How does an antibody grip a surface built mostly from loops, where acidic side chains lie among prolines and exposed backbone? Burying a carboxylate costs water and calls for a polar partner, while proline rings offer small nonpolar patches to cover. This is the problem posed by a site on a cupin type-2 domain-containing protein, and the binder here is an antibody Fv. Every structure below is a model, and each gain, loss or lack of change is estimated by computation rather than measured.

Target sequence, possibly one domain of the protein: MHIKRFEDAEPYEAPNHRAVVGLRLQGFEPGGPENQWVGLSQFLPGGGAGPDSTPFEKVYVILEGEMTVEAHGSKTILKKYDSCTIAPGEVRTIENRSNHTCTMLVVIPYPPETKP

Starting Fv: VH: EVQLVESGGGLVQPGGSLRLSCAASGFTFSYSTMHWVRQAPGKGLEWVASIKVYSGMIYYADSVKGRFTISADTSKNTAYLQMNSLRAEDTAVYYCARDRLLEGEWVAEYWGQGTLVTVSS VL: DIQMTQSPSSLSASVGDRVTITCRASQSIDSFLAWYQQKPGKAPKLLIYSASKLRSGVPSRFSGSRSGTDFTLTISSLQPEDFATYYCQQNFSNVRTFGQGTKVEIK

Structure prediction before any mutation:
Amino acid sequence: MHIKRFEDAEPYEAPNHRAVVGLRLQGFEPGGPENQWVGLSQFLPGGGAGPDSTPFEKVYVILEGEMTVEAHGSKTILKKYDSCTIAPGEVRTIENRSNHTCTMLVVIPYPPETKP
Amino acid sequence: EVQLVESGGGLVQPGGSLRLSCAASGFTFSYSTMHWVRQAPGKGLEWVASIKVYSGMIYYADSVKGRFTISADTSKNTAYLQMNSLRAEDTAVYYCARDRLLEGEWVAEYWGQGTLVTVSS
Amino acid sequence: DIQMTQSPSSLSASVGDRVTITCRASQSIDSFLAWYQQKPGKAPKLLIYSASKLRSGVPSRFSGSRSGTDFTLTISSLQPEDFATYYCQQNFSNVRTFGQGTKVEIK
């Protein structure tokens, strides 16, 4: 069992993102998960990402607030404990259109290439 | 080992067309972002175009929009740059590059040798 | 588009000198800046990614730093093989942009 305390979570940055702080909860460390990593993102009002895509399957889970997610021409609002899967190569846009901070988990597999 | 080999450069008249190819090996092409970067003689690097092979998303520099088309053929592990309505200012060495994922960041690490395109009367 | 303003455009230095090259972004790009070295007739070579992280195999005399939208490449003790042109590139946006380059010449 490998435990990471929230107070010890390291900040990380993501390209093509705005008005957000990212924290690495699990992954990219000895003893952590072997197959995926977990980030926690805190989006200010108007914060978001995209349109963009990656070759990875991603899962978003809303922990606080709400997030507008757009993919394949469909738009939906995810609220606390709602979740979605973004397929490999799926183009998505996310934006916090509320006046409250949105807290969202991101679960992502490690890249297909071997770590250095 | 990662290899990128450009071809298709040459001399062309203004208003002409040319297609560049970038043959790729040593990595999973369908997971890649591929770039074209050019360098005019005695000048700096200019990013030209990118394609995310895994999604088909495409980006162009303003200087080439509407004239150049980037594409990829996963069955041939090859990226292309179709250059139309060529101008003298398009004269450059054209490099093909591929992103590598380094600690959560996509950065162009792999580069070909370049192919020279000369646009002259 | 995000503009990258690189300075100086050229400099002359001797072997053993400390060399500093700067880039300024026209907006926040977080730490998404790479440094490249290019020698005449060759493709660019990646030196630094994420503003400050050395690519494997790059000598430790190379370092990078960030202060807000200002980025610095430093060569702590210039070697004969370091005479080249250096470029910064932002990779925050999918529309990537280079600085205009800095030519480092022997004095």

The prefixes H: and L: mark the antibody's heavy and light chains, and residues without a prefix belong to the target. Numbering runs sequentially along each chain and follows no antibody scheme.

In the starting model, CDR-H2 lies along the target loop from Asp52 to Pro55, while CDR-H1 and CDR-H3 reach Pro55, Phe56 and the stretch from Pro111 to Glu113. The light chain covers Glu13 to Asn16 and also touches Asp52. Each mutant is made from, and compared with, the best design so far, called the baseline.

Problem: What happens on changing H:Tyr54 to Phe, H:Met57 to Phe and L:Asn94 to Asp?

Solution: The mutant comes out far behind in the prediction, with no reliable pose. In the baseline, H:Tyr54 rests on Ser53, Thr54 and Pro55, H:Met57 lies against Asp52 and Val91, and L:Asn94 hydrogen bonds to Asp52. Putting a carboxylate beside Asp52 plausibly causes repulsion, although the lost hydroxyl and the rigid ring replacing methionine could also contribute.

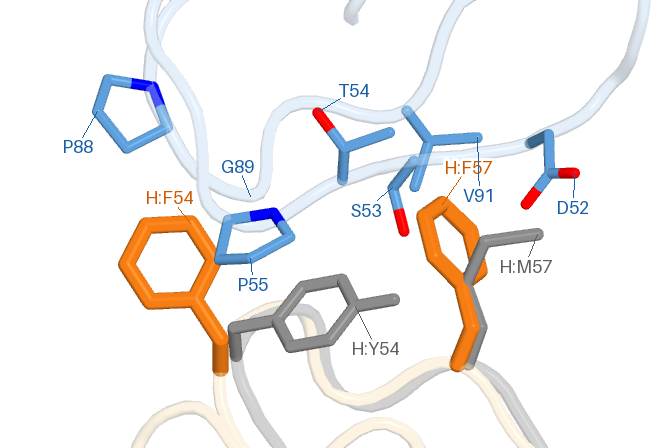
H:Tyr54 to Phe and H:Met57 to Phe, overlaid on the baseline pose near Asp52, Pro55 and Val91, with old side chains gray, new ones orange and target residues blue. These views use one predicted model apiece and draw its polar contacts as dashes; some don't hold up in repeat predictions, and the text doesn't count them.

Problem: How does the design fare with H:Tyr54 to His and H:Tyr59 to Met?

Solution: This pair is predicted to be strongly deleterious, and the model cannot place the antibody with confidence. Histidine offers a smaller, more polar ring to the Ser53 to Pro55 stretch, which may weaken packing. H:Tyr59 only grazes Pro51 and Asp52, but its replacement cannot be cleared of blame.

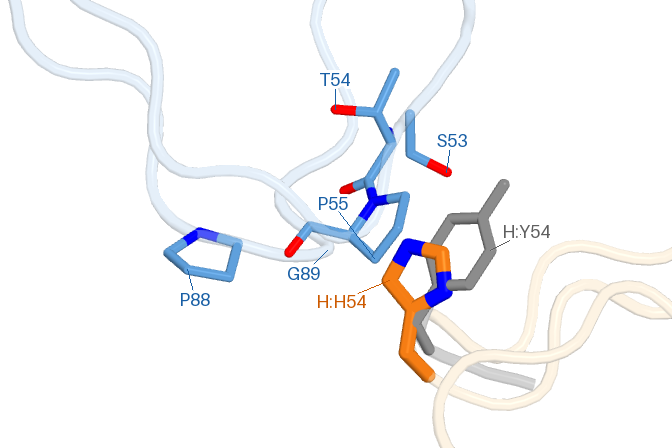
H:Tyr54 to His, overlaid on the baseline pose beside Ser53, Thr54 and Pro55.

Problem: What follows from H:Tyr54 to Phe, H:Arg98 to Leu and L:Phe32 to Ile?

Solution: The prediction puts this mutant far behind, without a dependable binding pose. Leucine cannot reproduce the salt bridge from H:Arg98 to Glu113, and isoleucine lacks the flat face that L:Phe32 lays over Glu13, Ala14 and Pro15. With H:Tyr54 also altered, separate parts of the interface change together and the cause stays unresolved.

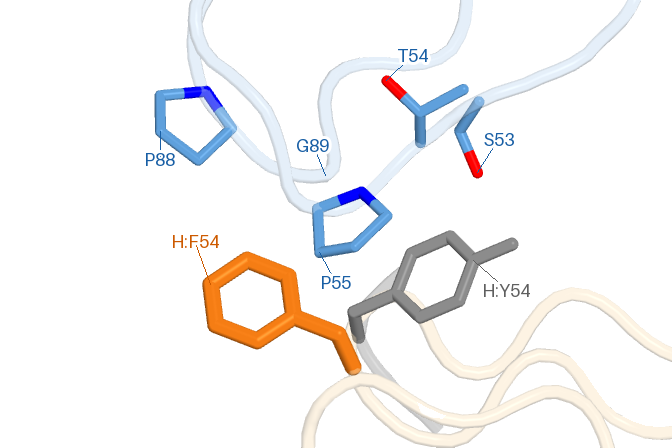
H:Tyr54 to Phe, shown with Ser53, Thr54 and Pro55.

Problem: What is the effect of H:Ser55 to Leu with L:Phe32 to Tyr?

Solution: A large deleterious effect is predicted, and no trustworthy pose emerges. H:Ser55 hydrogen bonds to Ser53 and sits against Gly89, so leucine removes a polar partner and may crowd the spot. Tyrosine adds a hydroxyl to the ring over Glu13 to Pro15, with a cost that cannot be judged separately.

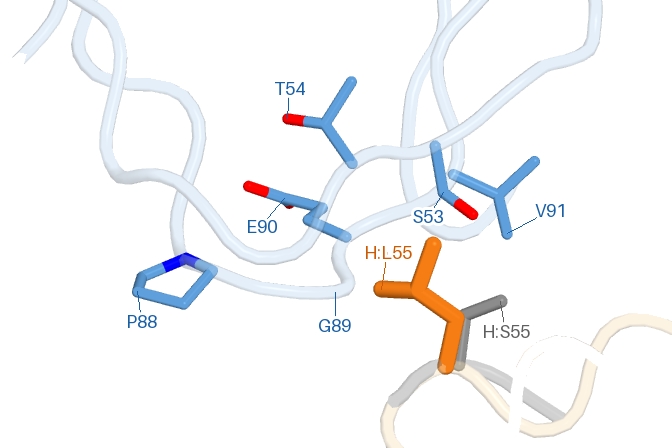
H:Ser55 to Leu, overlaid on the baseline pose near Ser53 and Gly89.

Problem: Where do H:Tyr59 to Arg and L:Ser31 to Tyr leave the design?

Solution: It comes out far behind in the prediction, its placement uncertain. L:Ser31 hydrogen bonds to Glu13 through both backbone and side chain, and the much longer tyrosine probably cannot keep that geometry. Arginine at H:59 might seem a natural partner for nearby Asp52, but no such pairing is established.

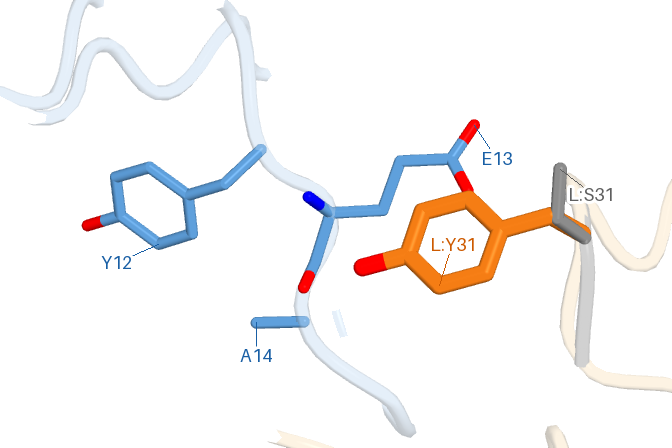
L:Ser31 to Tyr, overlaid on the baseline pose beside Tyr12, Glu13 and Ala14.

Problem: What do H:Val107 to Leu and L:Phe92 to Trp do together?

Solution: They are predicted to be beneficial, and this mutant becomes the baseline. L:Trp92 keeps the backbone-to-backbone hydrogen bond with Asn16 and adds packing against that residue, a plausible benefit of the broader indole ring. Neither valine nor leucine at H:107 touches the target steadily, though an indirect contribution through CDR-H3 is possible.

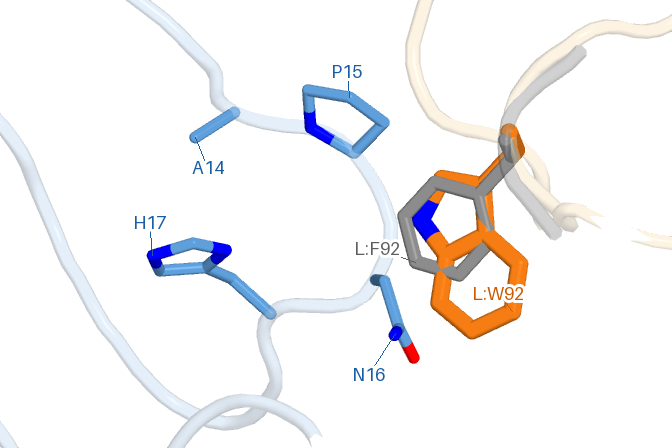
L:Phe92 to Trp, shown with Pro15, Asn16 and His17.

Problem: How does the prediction respond to H:Met57 to Trp, H:Tyr59 to Lys and L:Phe32 to Trp?

Solution: The mutant comes out far behind, and no pose is well supported. A bulky indole may not fit where flexible methionine lies against Asp52 and Val91, and another now replaces the ring over Glu13 to Pro15. Lysine at H:59, where tyrosine only brushes Asp52, does not rescue the combination.

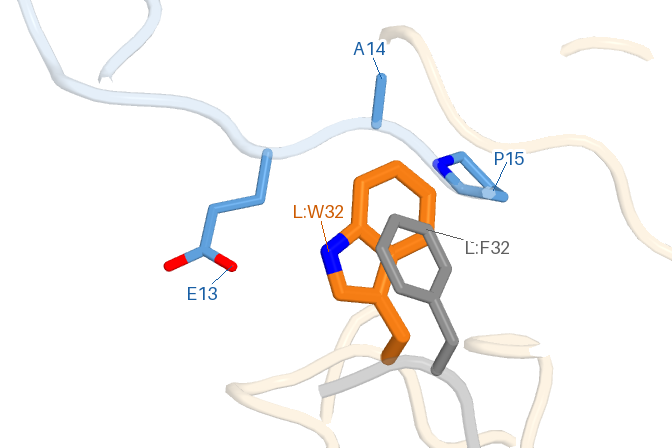
L:Phe32 to Trp, shown with Glu13, Ala14 and Pro15.

Problem: What results from H:Glu103 to Asp and L:Phe32 to Pro?

Solution: The pair is predicted to be deleterious. Where phenylalanine covers Glu13, Ala14 and Pro15, proline makes only a glancing contact with Glu13. H:Asp103 gains a hydrogen bond from its backbone to Arg24, whereas the glutamate has no steady contact. The lost packing probably outweighs that new bond.

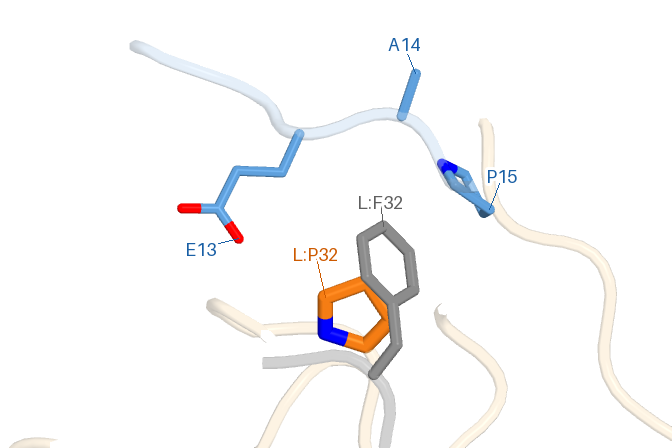
L:Phe32 to Pro, shown with Glu13, Ala14 and Pro15.

Problem: What comes of H:Tyr31 to His, H:Lys52 to Arg and L:Phe32 to Tyr?

Solution: Together they come out far behind in the prediction, leaving no credible pose. H:Tyr31 packs against Pro112, and H:Lys52 forms a salt bridge with Asp52 while hydrogen bonding to the Ser53 backbone. Arginine keeps the charge but changes reach and shape. Each substitution looks conservative, yet all disturb existing contacts, and their effects may add up.

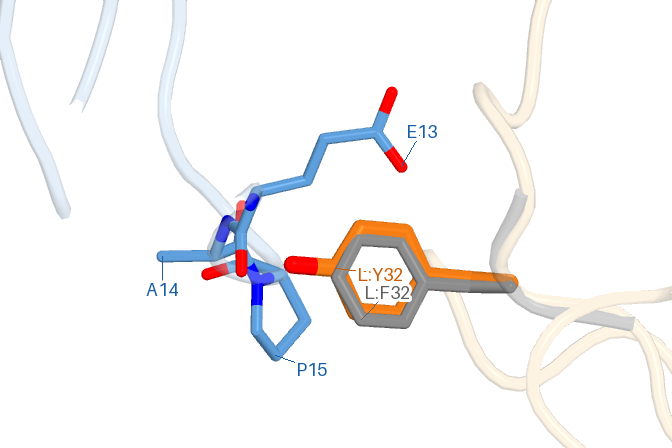
L:Phe32 to Tyr, overlaid on the baseline pose beside Glu13, Ala14 and Pro15.

Problem: How do H:Tyr54 to His and H:Leu101 to Arg compare with the baseline?

Solution: They are predicted to be strongly deleterious, with the pose left undetermined. H:Leu101 lies against Phe56 and Pro111, a nonpolar patch that is likely a poor home for a charge. Histidine again shrinks the ring on Ser53 to Pro55, so either substitution could be responsible.

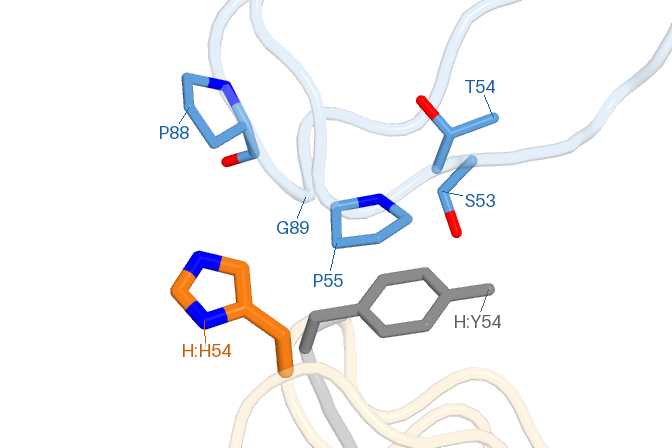
H:Tyr54 to His, overlaid on the baseline pose near Ser53, Thr54 and Pro55.

Problem: What happens with H:Leu101 to Ile and L:Phe32 to Trp?

Solution: The mutant comes out behind in the prediction. Isoleucine still meets Phe56 and Pro111, L:Trp32 still covers Glu13 to Pro15, and L:Trp92 even gains packing on Pro15. However, L:Ser31 loses its hydrogen bonds to Glu13, and H:Lys52 loses its bond to the Ser53 backbone. Reshaped side chains may keep their own contacts while nudging polar groups elsewhere out of alignment.

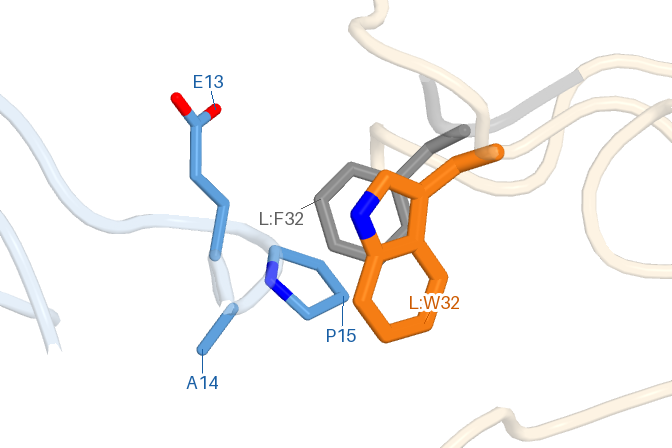
L:Phe32 to Trp, shown against Glu13, Ala14 and Pro15.

Problem: What is the outcome of H:Glu103 to Gln with L:Trp92 to Asp?

Solution: The combination comes out ahead in the prediction and is carried forward as the baseline. L:Asp92 retains the backbone bond to Asn16 and trades ring packing for a side-chain hydrogen bond to the Asn16 backbone. This exposed loop thus seems to accept either kind of contact. H:103 loses its charge and still has no steady target contact, so its share of the gain is unknown.

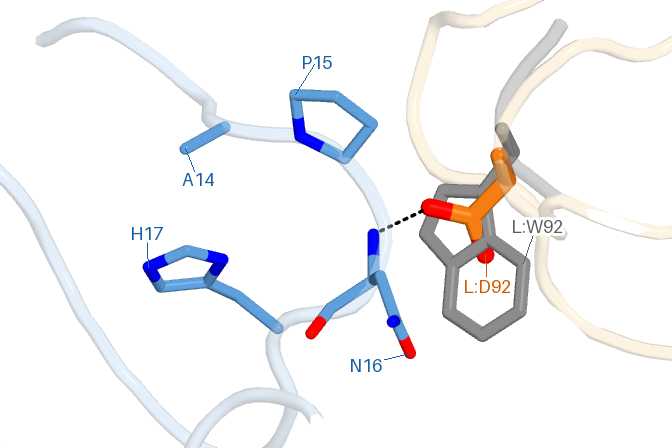
L:Trp92 to Asp, shown with Pro15, Asn16 and His17.

Problem: What follows from H:Lys52 to Asn, H:Met57 to His and H:Arg98 to Tyr?

Solution: The predicted effect is strongly deleterious, and the antibody finds no convincing placement. The new residues cannot form the salt bridges from H:Lys52 to Asp52 and from H:Arg98 to Glu113, which probably leaves those acids poorly compensated. Histidine also replaces the pliable methionine lying against Pro51, Asp52 and Val91.

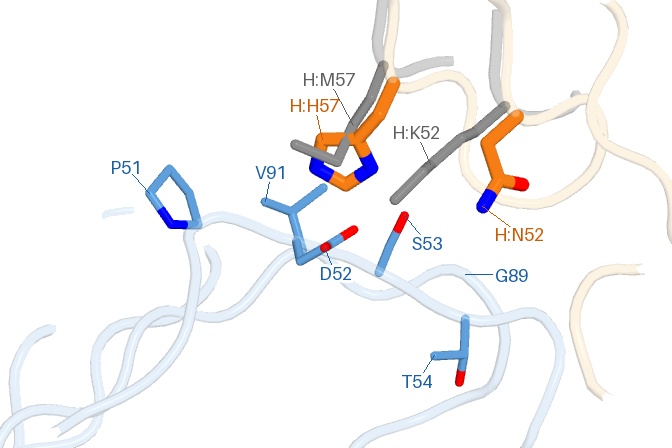
H:Met57 to His and H:Lys52 to Asn, overlaid on the baseline pose near Asp52, Ser53 and Val91.

Problem: How does the design respond to H:Gln103 to Glu, H:Glu109 to Phe and L:Asp92 to Trp?

Solution: This mutant is predicted to be beneficial and becomes the baseline. L:Trp92 again packs against Asn16 in place of the aspartate's side-chain bond, H:Glu103 grazes Arg24, and H:Leu101 exchanges Phe56 for Thr114 while keeping Pro111.

The substitutions at H:103 and L:92 are reversions, so only H:Phe109 distinguishes this mutant from the earlier baseline with H:Leu107 and L:Trp92. The advance over that design therefore traces to H:109. Neither residue there touches the target steadily, so direct contacts do not explain it; an effect on CDR-H3 shape or overall charge is conceivable.

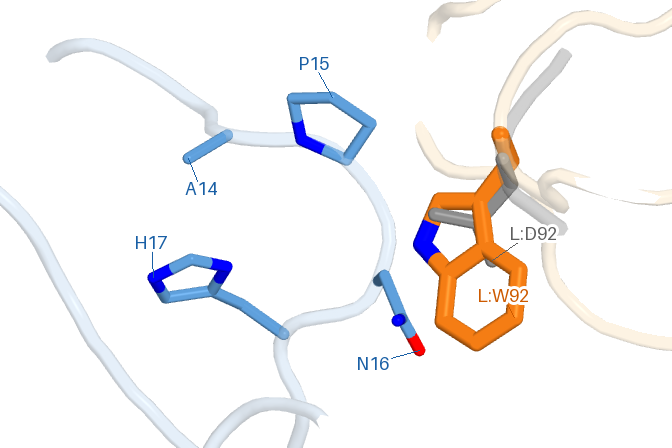
L:Asp92 to Trp, shown with Pro15, Asn16 and His17.

Problem: What do H:Thr28 to Trp, H:Tyr54 to Val and H:Arg98 to Pro produce?

Solution: The mutant comes out behind in the prediction, and its pose shifts. H:Val54 touches Gly89 but gives up tyrosine's packing on Ser53 to Pro55 and its hydrogen bond to the Ser53 backbone. The salt bridge to Glu113 disappears, as does the contact of H:Leu101 with Thr114. New packing, by H:Trp28 on Pro112 and H:Tyr31 on Phe56, apparently falls short of compensating. Still, a modelled complex can form without H:Tyr54 or H:Arg98.

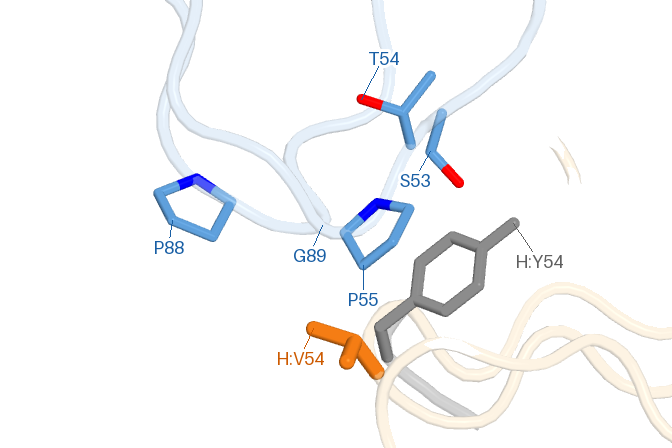
H:Tyr54 to Val, shown with Ser53, Pro55 and Gly89.

Problem: What is the effect of H:Thr28 to Ile and L:Asn91 to Asp?

Solution: The pair is predicted to be about neutral, and the baseline stays. Isoleucine packs against Pro112, where threonine has no steady contact, while L:91 only skims Pro15 with either side chain. The extra contact may be worth little, or the added negative charge may offset it.

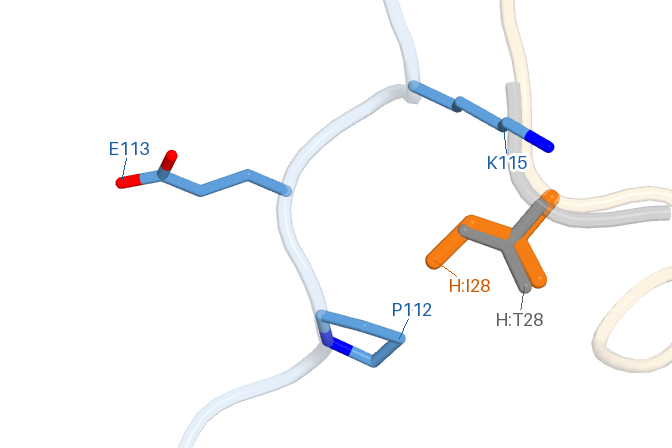
H:Thr28 to Ile, shown with Pro112, Glu113 and Lys115.

Problem: What happens on changing H:Ser55 to Tyr, H:Leu101 to Tyr and L:Phe32 to Tyr?

Solution: The mutant comes out far behind in the prediction, with no pose that can be trusted. A large ring replaces the small serine between Ser53 and Gly89, another replaces the leucine against Pro111 and Thr114, and the ring over Glu13 to Pro15 gains a hydroxyl. Crowding is a reasonable inference, but no single position can be blamed.

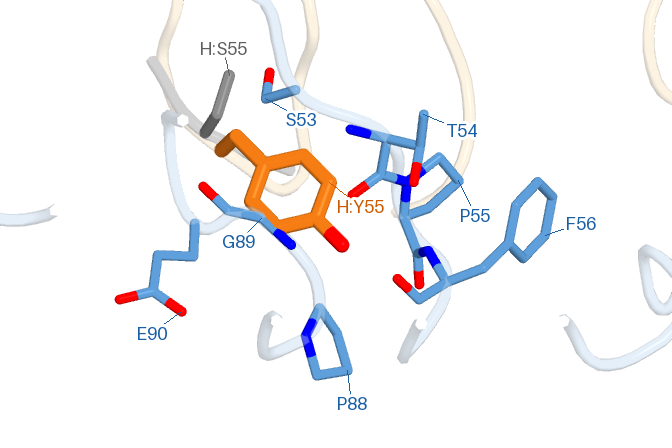
H:Ser55 to Tyr, overlaid on the baseline pose near Ser53, Pro88 and Gly89.

The best design overall carries H:Val107 to Leu, H:Glu109 to Phe and L:Phe92 to Trp. It comes out far ahead of the starting Fv in the prediction, although its interface is modelled with only moderate confidence.

Final Fv: VH: EVQLVESGGGLVQPGGSLRLSCAASGFTFSYSTMHWVRQAPGKGLEWVASIKVYSGMIYYADSVKGRFTISADTSKNTAYLQMNSLRAEDTAVYYCARDRLLEGEWLAFYWGQGTLVTVSS VL: DIQMTQSPSSLSASVGDRVTITCRASQSIDSFLAWYQQKPGKAPKLLIYSASKLRSGVPSRFSGSRSGTDFTLTISSLQPEDFATYYCQQNWSNVRTFGQGTKVEIK

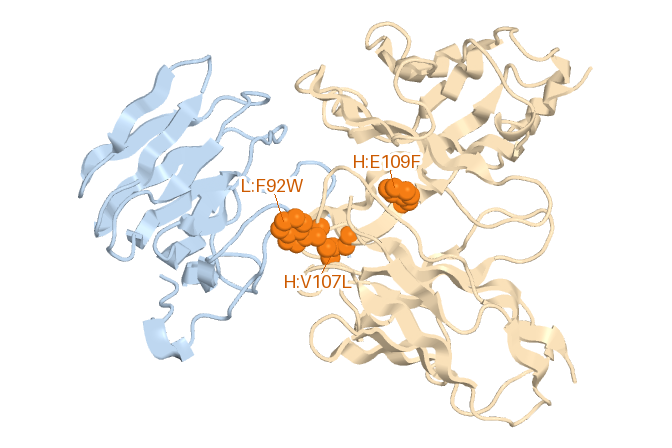
The whole final complex, with the target pale blue, the binder pale orange and side chains that differ from the start as orange spheres.

What, then, does this target want? The predictions favor a partner for each acid at the site: H:Lys52 and L:Asn94 for Asp52, H:Arg98 for Glu113, and L:Ser31 with the framework residue L:Arg66 for Glu13. L:Asp30 also sits near Glu13, a possible repulsion that remains untested. A small hydrogen-bonding serine suits H:55, beside Ser53 and Gly89.

On the proline-rich loops, the favored side chains are aromatic: H:Tyr31 against Pro55 and Pro112, H:Tyr54 along Ser53 to Pro55, and L:Phe32 over Glu13 to Pro15, with H:Trp106 on neighbouring Phe56. Flexible nonpolar side chains fill in, with H:Met57 by Val91 and H:Leu101 by Pro111. At L:92 the backbone bond to Asn16 persists throughout, and both tryptophan and aspartate add a contact. Away from the target, H:Phe109 is favored, and H:Leu107 is retained without separate evidence.

The predictions argue against removing the salt bridges, placing an acid beside Asp52, enlarging the contacting serines, or replacing H:Tyr54, H:Met57, H:Leu101 or L:Phe32, even with close relatives. These cautions all come from combined substitutions, so they are firmer for the interface as a whole than for any one position.